Side-chain replacements in a nanobody designed against a MarR family regulator

The target is a DNA-binding MarR family transcriptional regulator from Sporomusa.

Target sequence: MTKEPKNISTMRNAIKIFMRSLGVLEGKKAFCYDCTYAQCHVIWETAQEKKISVNELATRLNITKSAVSRTVDDLVNKGYLDRNPNPDDRRYVDIELTKKGQKVFLEIELNSRRYFEAVLEIIPENKRETTLEGIQIFSSALYQVLKKDTLE

Starting nanobody, numbered sequentially along the chain: EVQLVESGGGVVQPGGSLRLSCAASGFTISDYHMYWYRQAAGIERELIAAILKTDFLFYVDSVKGRFTISRDNSENTMYLQMNSLRAEDTGLYYCARGRSIRFGSPNPGYEIWGQGTLVTVSS

Co-folded model of the target and the binder:
Amino acid sequence: MTKEPKNISTMRNAIKIFMRSLGVLEGKKAFCYDCTYAQCHVIWETAQEKKISVNELATRLNITKSAVSRTVDDLVNKGYLDRNPNPDDRRYVDIELTKKGQKVFLEIELNSRRYFEAVLEIIPENKRETTLEGIQIFSSALYQVLKKDTLE
Amino acid sequence: EVQLVESGGGVVQPGGSLRLSCAASGFTISDYHMYWYRQAAGIERELIAAILKTDFLFYVDSVKGRFTISRDNSENTMYLQMNSLRAEDTGLYYCARGRSIRFGSPNPGYEIWGQGTLVTVSS
Repeated sequence: MTKEPKNISTMRNAIKIFMRSLGVLEGKKAFCYDCTYAQCHVIWETAQEKKISVNELATRLNITKSAVSRTVDDLVNKGYLDRNPNPDDRRYVDIELTKKGQKVFLEIELNSRRYFEAVLEIIPENKRETTLEGIQIFSSALYQVLKKDTLE
Repeated sequence: EVQLVESGGGVVQPGGSLRLSCAASGFTISDYHMYWYRQAAGIERELIAAILKTDFLFYVDSVKGRFTISRDNSENTMYLQMNSLRAEDTGLYYCARGRSIRFGSPNPGYEIWGQGTLVTVSS
């Protein structure tokens, strides 16, 4: 068994703390209002379109259609989403934000912004640019690995 | 180059009206959530109105019924019609383009802000 390189150990440890600090284990954070992370992401993607399908949500979020459907069910029960049959093809359902859902989207956006402004203020000014560049590069690398593994 | 340029600010008496403009360049205004913020002296910027990509209109209670947000896609310009102005409406008014995320983009679309236009309501 080969010894793990120090930089791999550093990355694995740092990501563990990062995920715990963002509340990933509970699947929610206060800036998501009364929504889970999954619900928050569905709301955000639905807000980018007047109408969107379960299939397109699943593609954009890189999760299963069944997971999207359950999340949409929860959001319909909360009054944040509507399902409407597609008038051109009854086999398809259009998903859209309700007026209440649009307001929740705005609350999530404002709360999230305030949260990350507070995080930025804690980072030493002379390290902010480097930190943000590092996050962008790391996120891109994660996505490239995900893209190679995601075949549906 | 992506830019937002506000105009139409000025000095008005209480009860007066102003129309603010937000001219966008480098992107199509209807493709984004668009916002008006205002900043009174010594206070953080506050959202006062929004027109979302979905055509949903939002106003804070303090301006509802007095302010009207709109956009003209052929002019690529957003507007804020401000009626029945009050002293409390004095401040620097900014338009903003909402941020955008595209999964897999190392350089997602940022919030873009204008330079602001000053509105002074005084007797």

All structures and binding outcomes here are predictions drawn from modelled interfaces, not measurements.

Design 1. p.Thr54Gln/p.Phe56His/p.Ile101Trp is predicted to bind worse than the start. In the starting binder's CDR2 loop, Thr54 hydrogen-bonds to target Gln102, and Phe56 lies against target Lys99, Gln102 and Lys103. In CDR3, Ile101 rests on target Trp44. Two larger side chains and a more polar ring may disturb these fits, but the variant cannot be placed reliably, so its contacts are unknown.

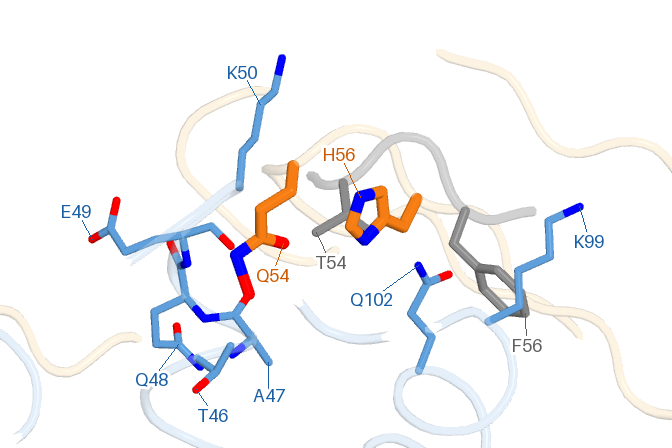
p.Thr54Gln/p.Phe56His near target Lys50, Lys99 and Gln102, with old side chains gray, new ones orange and target residues blue. Throughout, dashed lines are the polar contacts of just the one model drawn; some don't hold up in repeat predictions, and the text doesn't count them.

Design 2. p.Asp55Pro/p.Ser100Asp/p.Ile101Pro is likely detrimental to binding relative to the start. Binder Asp55, in CDR2, forms a salt bridge with target Lys50, while binder Ser100 grazes the target Trp44 that Ile101 leans on. No dependable pose emerges. Proline cannot keep the salt bridge, and its rigid backbone could reshape both loops.

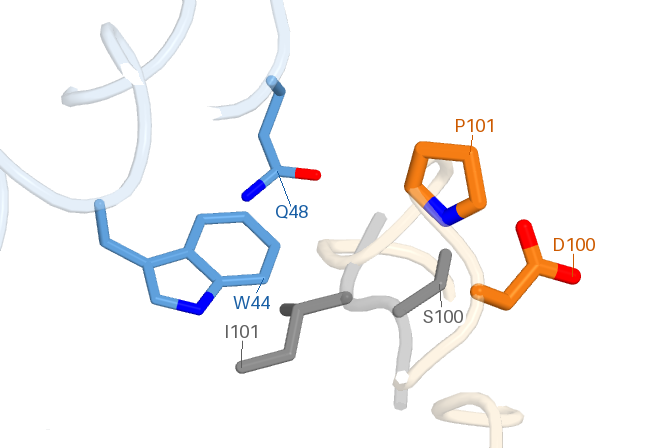
p.Ser100Asp/p.Ile101Pro overlaid on the earlier pose, beside target Trp44 and Gln48.

Design 3. For p.His33Phe/p.Arg99His, the computation gives weaker binding than the start. His33, in the binder's CDR1, sits against target Ala47 and Phe105, and Arg99, in CDR3, pairs with target Glu109. Phenylalanine lacks histidine's hydrogen-bonding nitrogens, and histidine is shorter than arginine and mostly uncharged. Either could matter, though the new arrangement is unresolved.

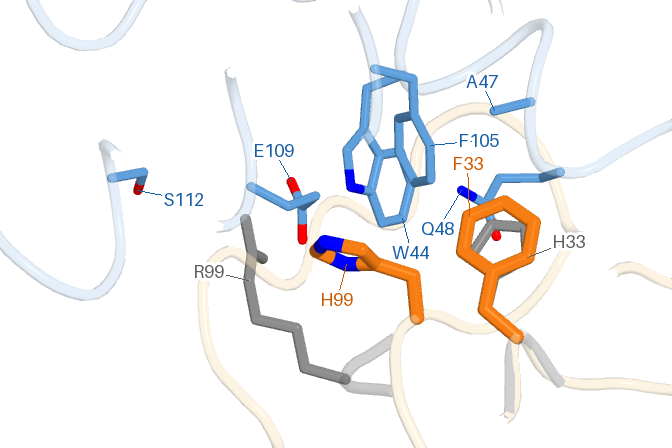
p.His33Phe/p.Arg99His overlaid on the earlier pose, with target Ala47, Phe105 and Glu109.

Design 4. p.Asp55Tyr/p.Phe56Asn likely disfavors complex formation compared with the start. CDR2 gives up both the charge that pairs with target Lys50 and the ring that covers target Lys99, Gln102 and Lys103. Lysine's long carbon stem offers a nonpolar surface that asparagine probably suits less well, but there is no trustworthy pose to confirm this.

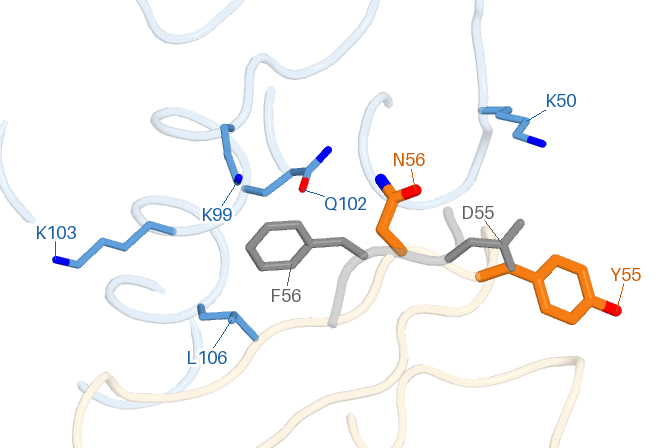
p.Asp55Tyr/p.Phe56Asn with target Lys50, Lys99, Gln102 and Lys103.

Design 5. The prediction for p.Leu52Gln/p.Phe56Met is worse than for the start. Binder Leu52, in CDR2, nestles against target Phe105 and Leu106, a hydrophobic patch on a helix. Glutamine would bring a polar amide to that patch, while methionine trades the flat ring of binder Phe56 for a flexible chain. Both costs are inferred, since the variant's placement is uncertain.

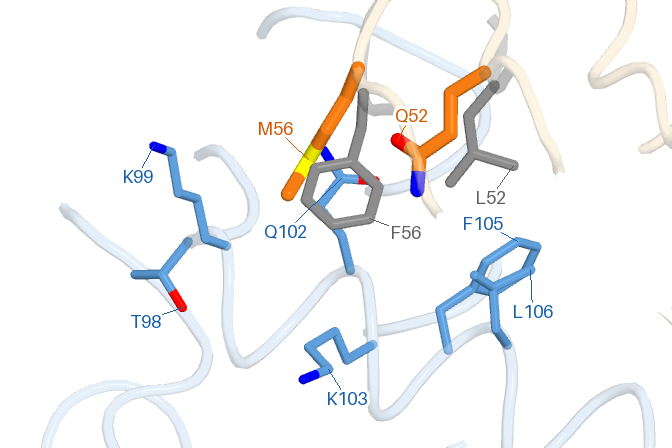
p.Leu52Gln/p.Phe56Met overlaid on the earlier pose, with target Lys99, Gln102, Phe105 and Leu106.

Design 6. p.Lys53Ser/p.Gly104Phe is expected to harm binding relative to the start. Lys53 of CDR2 lies along target Gln48 and hydrogen-bonds to its backbone, and Gly104 of CDR3 just brushes target Tyr143. The model settles on no clear pose. Serine may be too short to stand in for lysine, and phenylalanine may crowd or stiffen the loop.

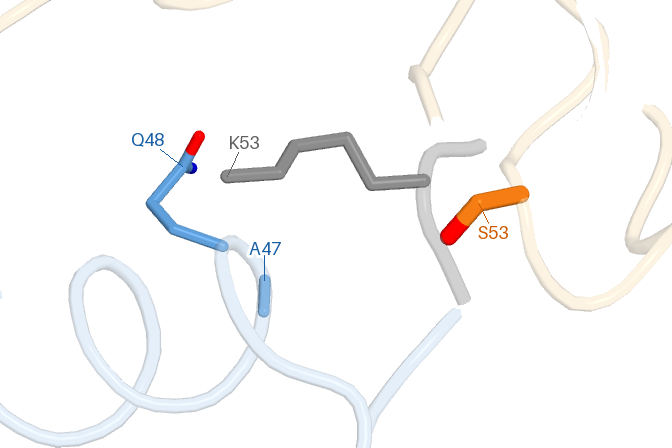
p.Lys53Ser beside target Ala47 and Gln48.

Design 7. p.Asp55Phe/p.Tyr110Phe/p.Glu111Tyr is computed to bind more weakly than the start. Three polar links are at stake: binder Asp55 to target Lys50 and, from CDR3, Tyr110 to target Gln136 and Glu111 to target Arg113. The replacements remove both salt-bridging charges and the hydroxyl of Tyr110. Without a reliable structure, the cost cannot be traced to any one of them.

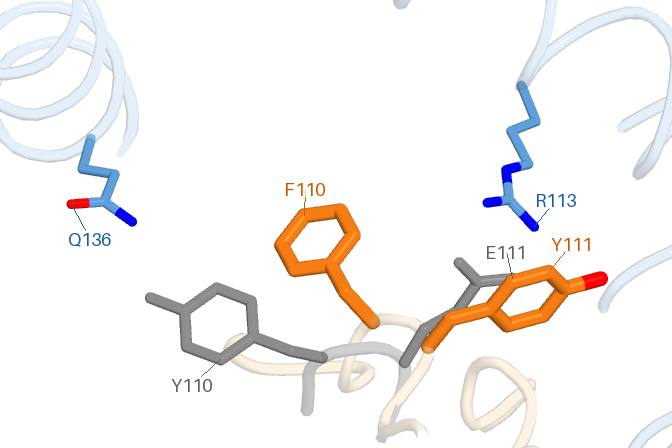
p.Tyr110Phe/p.Glu111Tyr overlaid on the earlier pose, with target Arg113 and Gln136.

Design 8. p.Arg99Tyr/p.Pro106Tyr likely makes the complex less favorable than the starting one. Binder position 99 loses the charge that pairs with target Glu109. Pro106, in CDR3, has no lasting target contact, though it may influence the loop's shape. Neither tyrosine can be located with confidence, so the contacts leave the cause open.

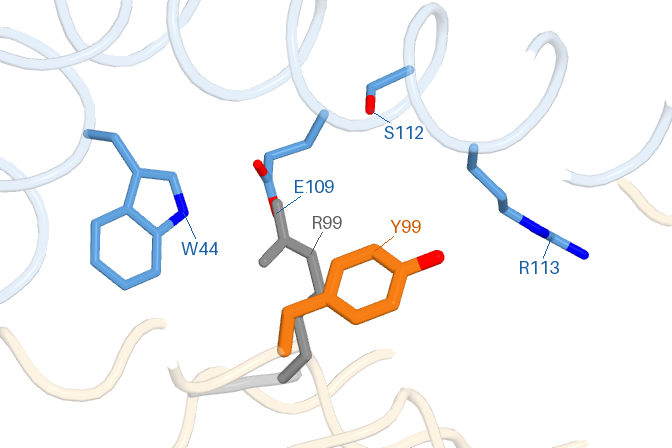
p.Arg99Tyr among target Trp44, Glu109, Ser112 and Arg113.

Design 9. p.Arg99Tyr/p.Tyr110Phe/p.Glu111Asp is predicted to fare worse than the start. The original CDR3 residues make polar links to target Glu109, Gln136 and Arg113, respectively. Aspartate keeps glutamate's charge but is one carbon shorter, so all three links could suffer together. The binding geometry is too uncertain to check.

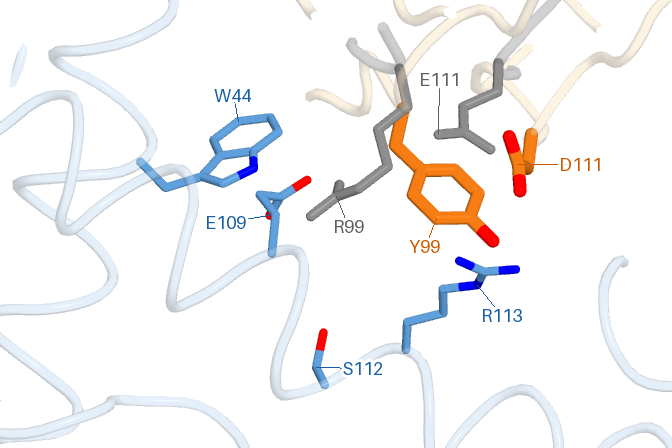
p.Arg99Tyr/p.Glu111Asp with target Trp44, Glu109 and Arg113.

Design 10. p.His33Asn/p.Arg99Tyr/p.Tyr110Thr is likely detrimental to binding compared with the start. Asparagine offers less surface to target Ala47 and Phe105, and threonine probably cannot reach target Gln136, although no firm pose is available. Binder Tyr99 is shared with designs 8 and 9, but it always comes with other replacements, so its own effect is unknown.

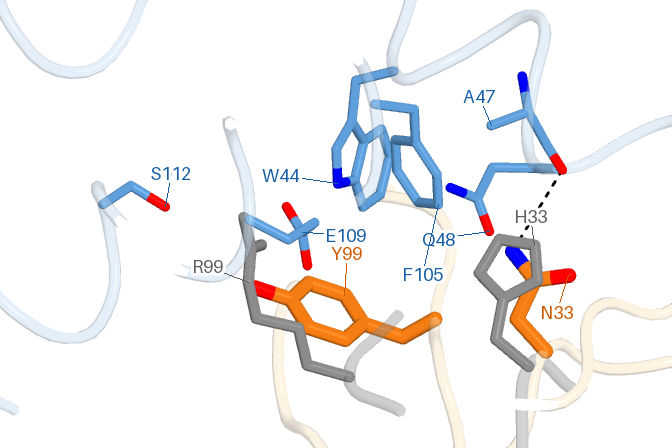
p.His33Asn/p.Arg99Tyr with target Trp44, Ala47, Phe105 and Glu109.

Design 11. For p.Phe103Met/p.Glu111Tyr, computed binding is weaker, and the start remains the best design so far. Phe103 of CDR3 rests against target Tyr143 and Leu146. Methionine is also hydrophobic but may cover them less well than a ring, and tyrosine at binder position 111 cannot form the salt bridge to target Arg113. The new contacts are undetermined.

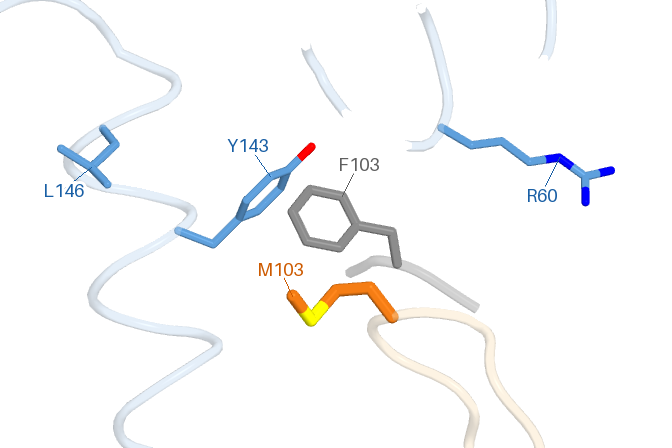
p.Phe103Met near target Arg60, Tyr143 and Leu146.

Design 12. p.Phe58Tyr/p.Arg102Gly likely favors complex formation relative to the start. In CDR2, Tyr58 lies against target Leu106 just as phenylalanine does, and position 102 of CDR3 makes no persistent contact as either arginine or glycine. The contacts therefore do not explain the gain. Both replacements are carried forward into the new best design so far.

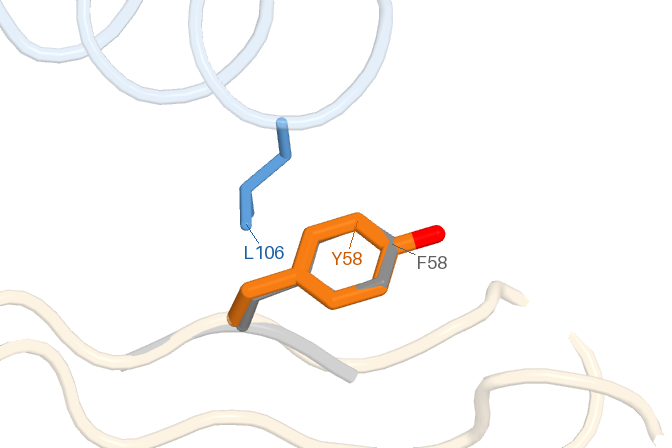
p.Phe58Tyr beside target Leu106.

Design 13. p.Phe56Ile/p.Glu111Asp is predicted to bind far worse than design 12. Hydrophobicity is kept at one position and charge at the other, yet no convincing pose results. Branched isoleucine may fit poorly over target Lys99, Gln102 and Lys103, or aspartate may fall short of target Arg113. Shape and reach can matter even within a chemical class.

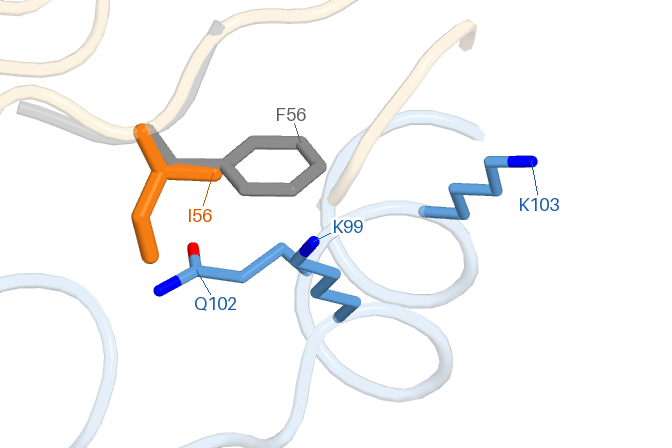
p.Phe56Ile overlaid on the earlier pose, with target Lys99, Gln102 and Lys103.

Design 14. p.Thr54Ile/p.Ile101Val is expected to be strongly detrimental to binding relative to design 12. Binder Thr54 hydrogen-bonds to target Gln102, and binder Ile101 contacts target Trp44. Isoleucine puts a larger, nonpolar group in polar surroundings, while valine shortens the side chain but keeps a branch next to the backbone. With the pose unresolved, either could be responsible.

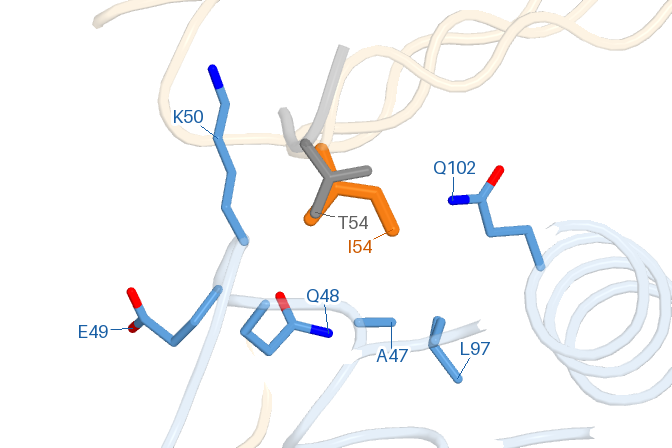
p.Thr54Ile among target Gln48, Glu49, Lys50 and Gln102.

Design 15. For p.Ile101Gly/p.Gly102Arg/p.Pro106Tyr, the computation gives tighter binding than design 12. Binder Gly101 only skims target Trp44 and Glu45, and the restored Arg102 sits near target Arg60, a like charge. In return, binder Tyr106 meets target Ser140, where proline has no steady partner, and binder Phe103 gains contact with target Asn62. A more flexible CDR3 may be settling differently. All three replacements are kept, alongside Tyr58.

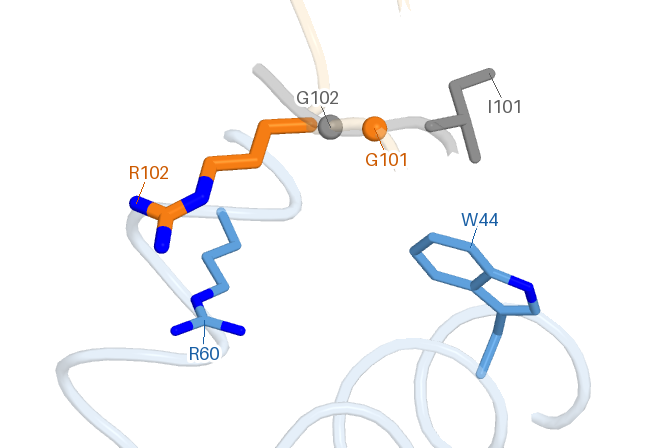
p.Ile101Gly/p.Gly102Arg with target Trp44 and Arg60.

Design 16. p.Lys53Ser/p.Gly101Val/p.Gly104Trp likely disfavors complex formation by a wide margin compared with design 15. As in design 6, the lysine that holds target Gln48 is shortened and a large ring arrives near target Tyr143. Valine also replaces the glycine beside target Trp44. Lost contact, crowding or a stiffer CDR3 are all plausible, but the model cannot position this variant securely.

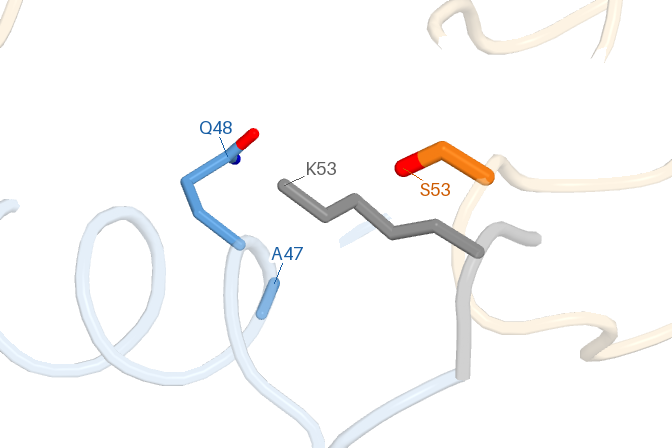
p.Lys53Ser with target Ala47 and Gln48.

Design 17. p.Arg99Tyr/p.Tyr106Asp is predicted to bind far better than design 15. Binder position 99 exchanges its salt bridge with target Glu109 for packing against target Trp44, and position 106 lets go of target Ser140. Elsewhere, framework Tyr37 reaches target Leu110 and binder Lys53 adds a hydrogen bond to target Gln48, while binder Thr54 loses its bond to target Gln102 and binder Phe103 leaves target Asn62. Tyr99 may use space on Trp44 vacated by Ile101, which would fit its poorer showing in designs 8 to 10, but no variant isolates it from Asp106. Both replacements are kept.

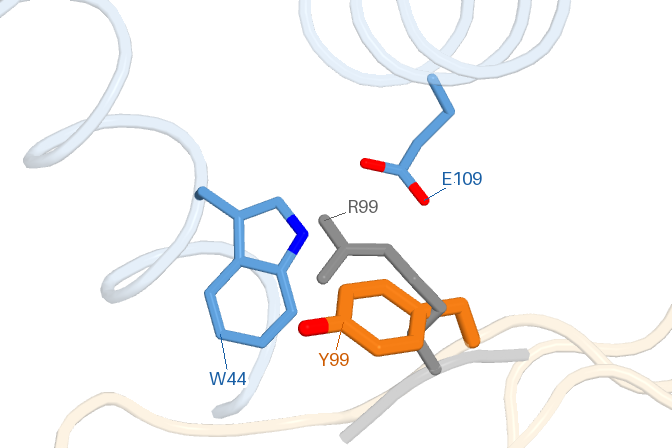
p.Arg99Tyr with target Trp44 and Glu109.

Design 17 is the best overall. It differs from the start by p.Phe58Tyr/p.Arg99Tyr/p.Ile101Gly/p.Pro106Asp and is predicted to bind far better, with moderate confidence in the modelled interface.

Final sequence: EVQLVESGGGVVQPGGSLRLSCAASGFTISDYHMYWYRQAAGIERELIAAILKTDFLYYVDSVKGRFTISRDNSENTMYLQMNSLRAEDTGLYYCARGYSGRFGSDNPGYEIWGQGTLVTVSS

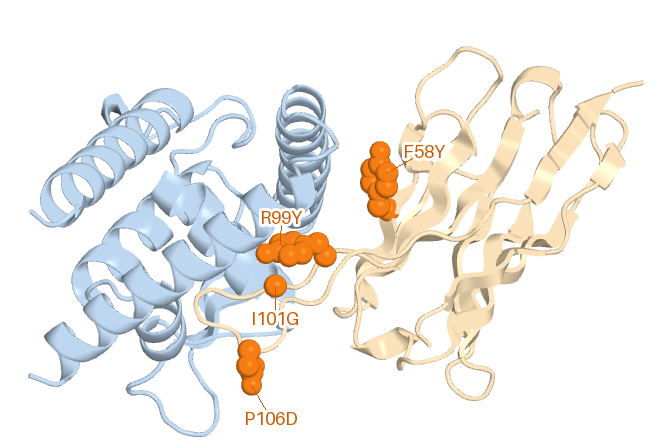
The whole final complex, with the target pale blue, the binder pale orange and side chains that differ from the start as orange spheres.

Against this target, the predictions favor a hydrophobic cover for the helix bearing Phe105, Leu106 and Leu110. Binder His33 and Leu52 meet the first, Tyr35 and Tyr58 the second, and framework Tyr37 and Leu47 the third. They also favor aromatic rings at binder position 56, against target Lys99 and Gln102, and at binder position 103, against target Tyr143 and Leu146. Tyrosine at binder position 99 suits target Trp44 in a design that also carries Gly101 and Asp106.

Around this packing, the favored polar contacts run from binder His33 to the backbone of target Ala47, binder Lys53 to target Gln48, binder Asp55 to target Lys50, and binder Glu111 to target Arg113, which framework Trp113 also touches. Binder Arg102 pairs with target Glu49, though it stays close to the like charge of target Arg60.

The predictions disfavor designs that remove the acids at binder positions 55 and 111, shorten Lys53 or Glu111, replace Phe56, or put a large ring in place of Gly104. Each warning comes from replacements made in combination, so it applies most firmly to those combinations, and a side chain's value may change with its neighbors.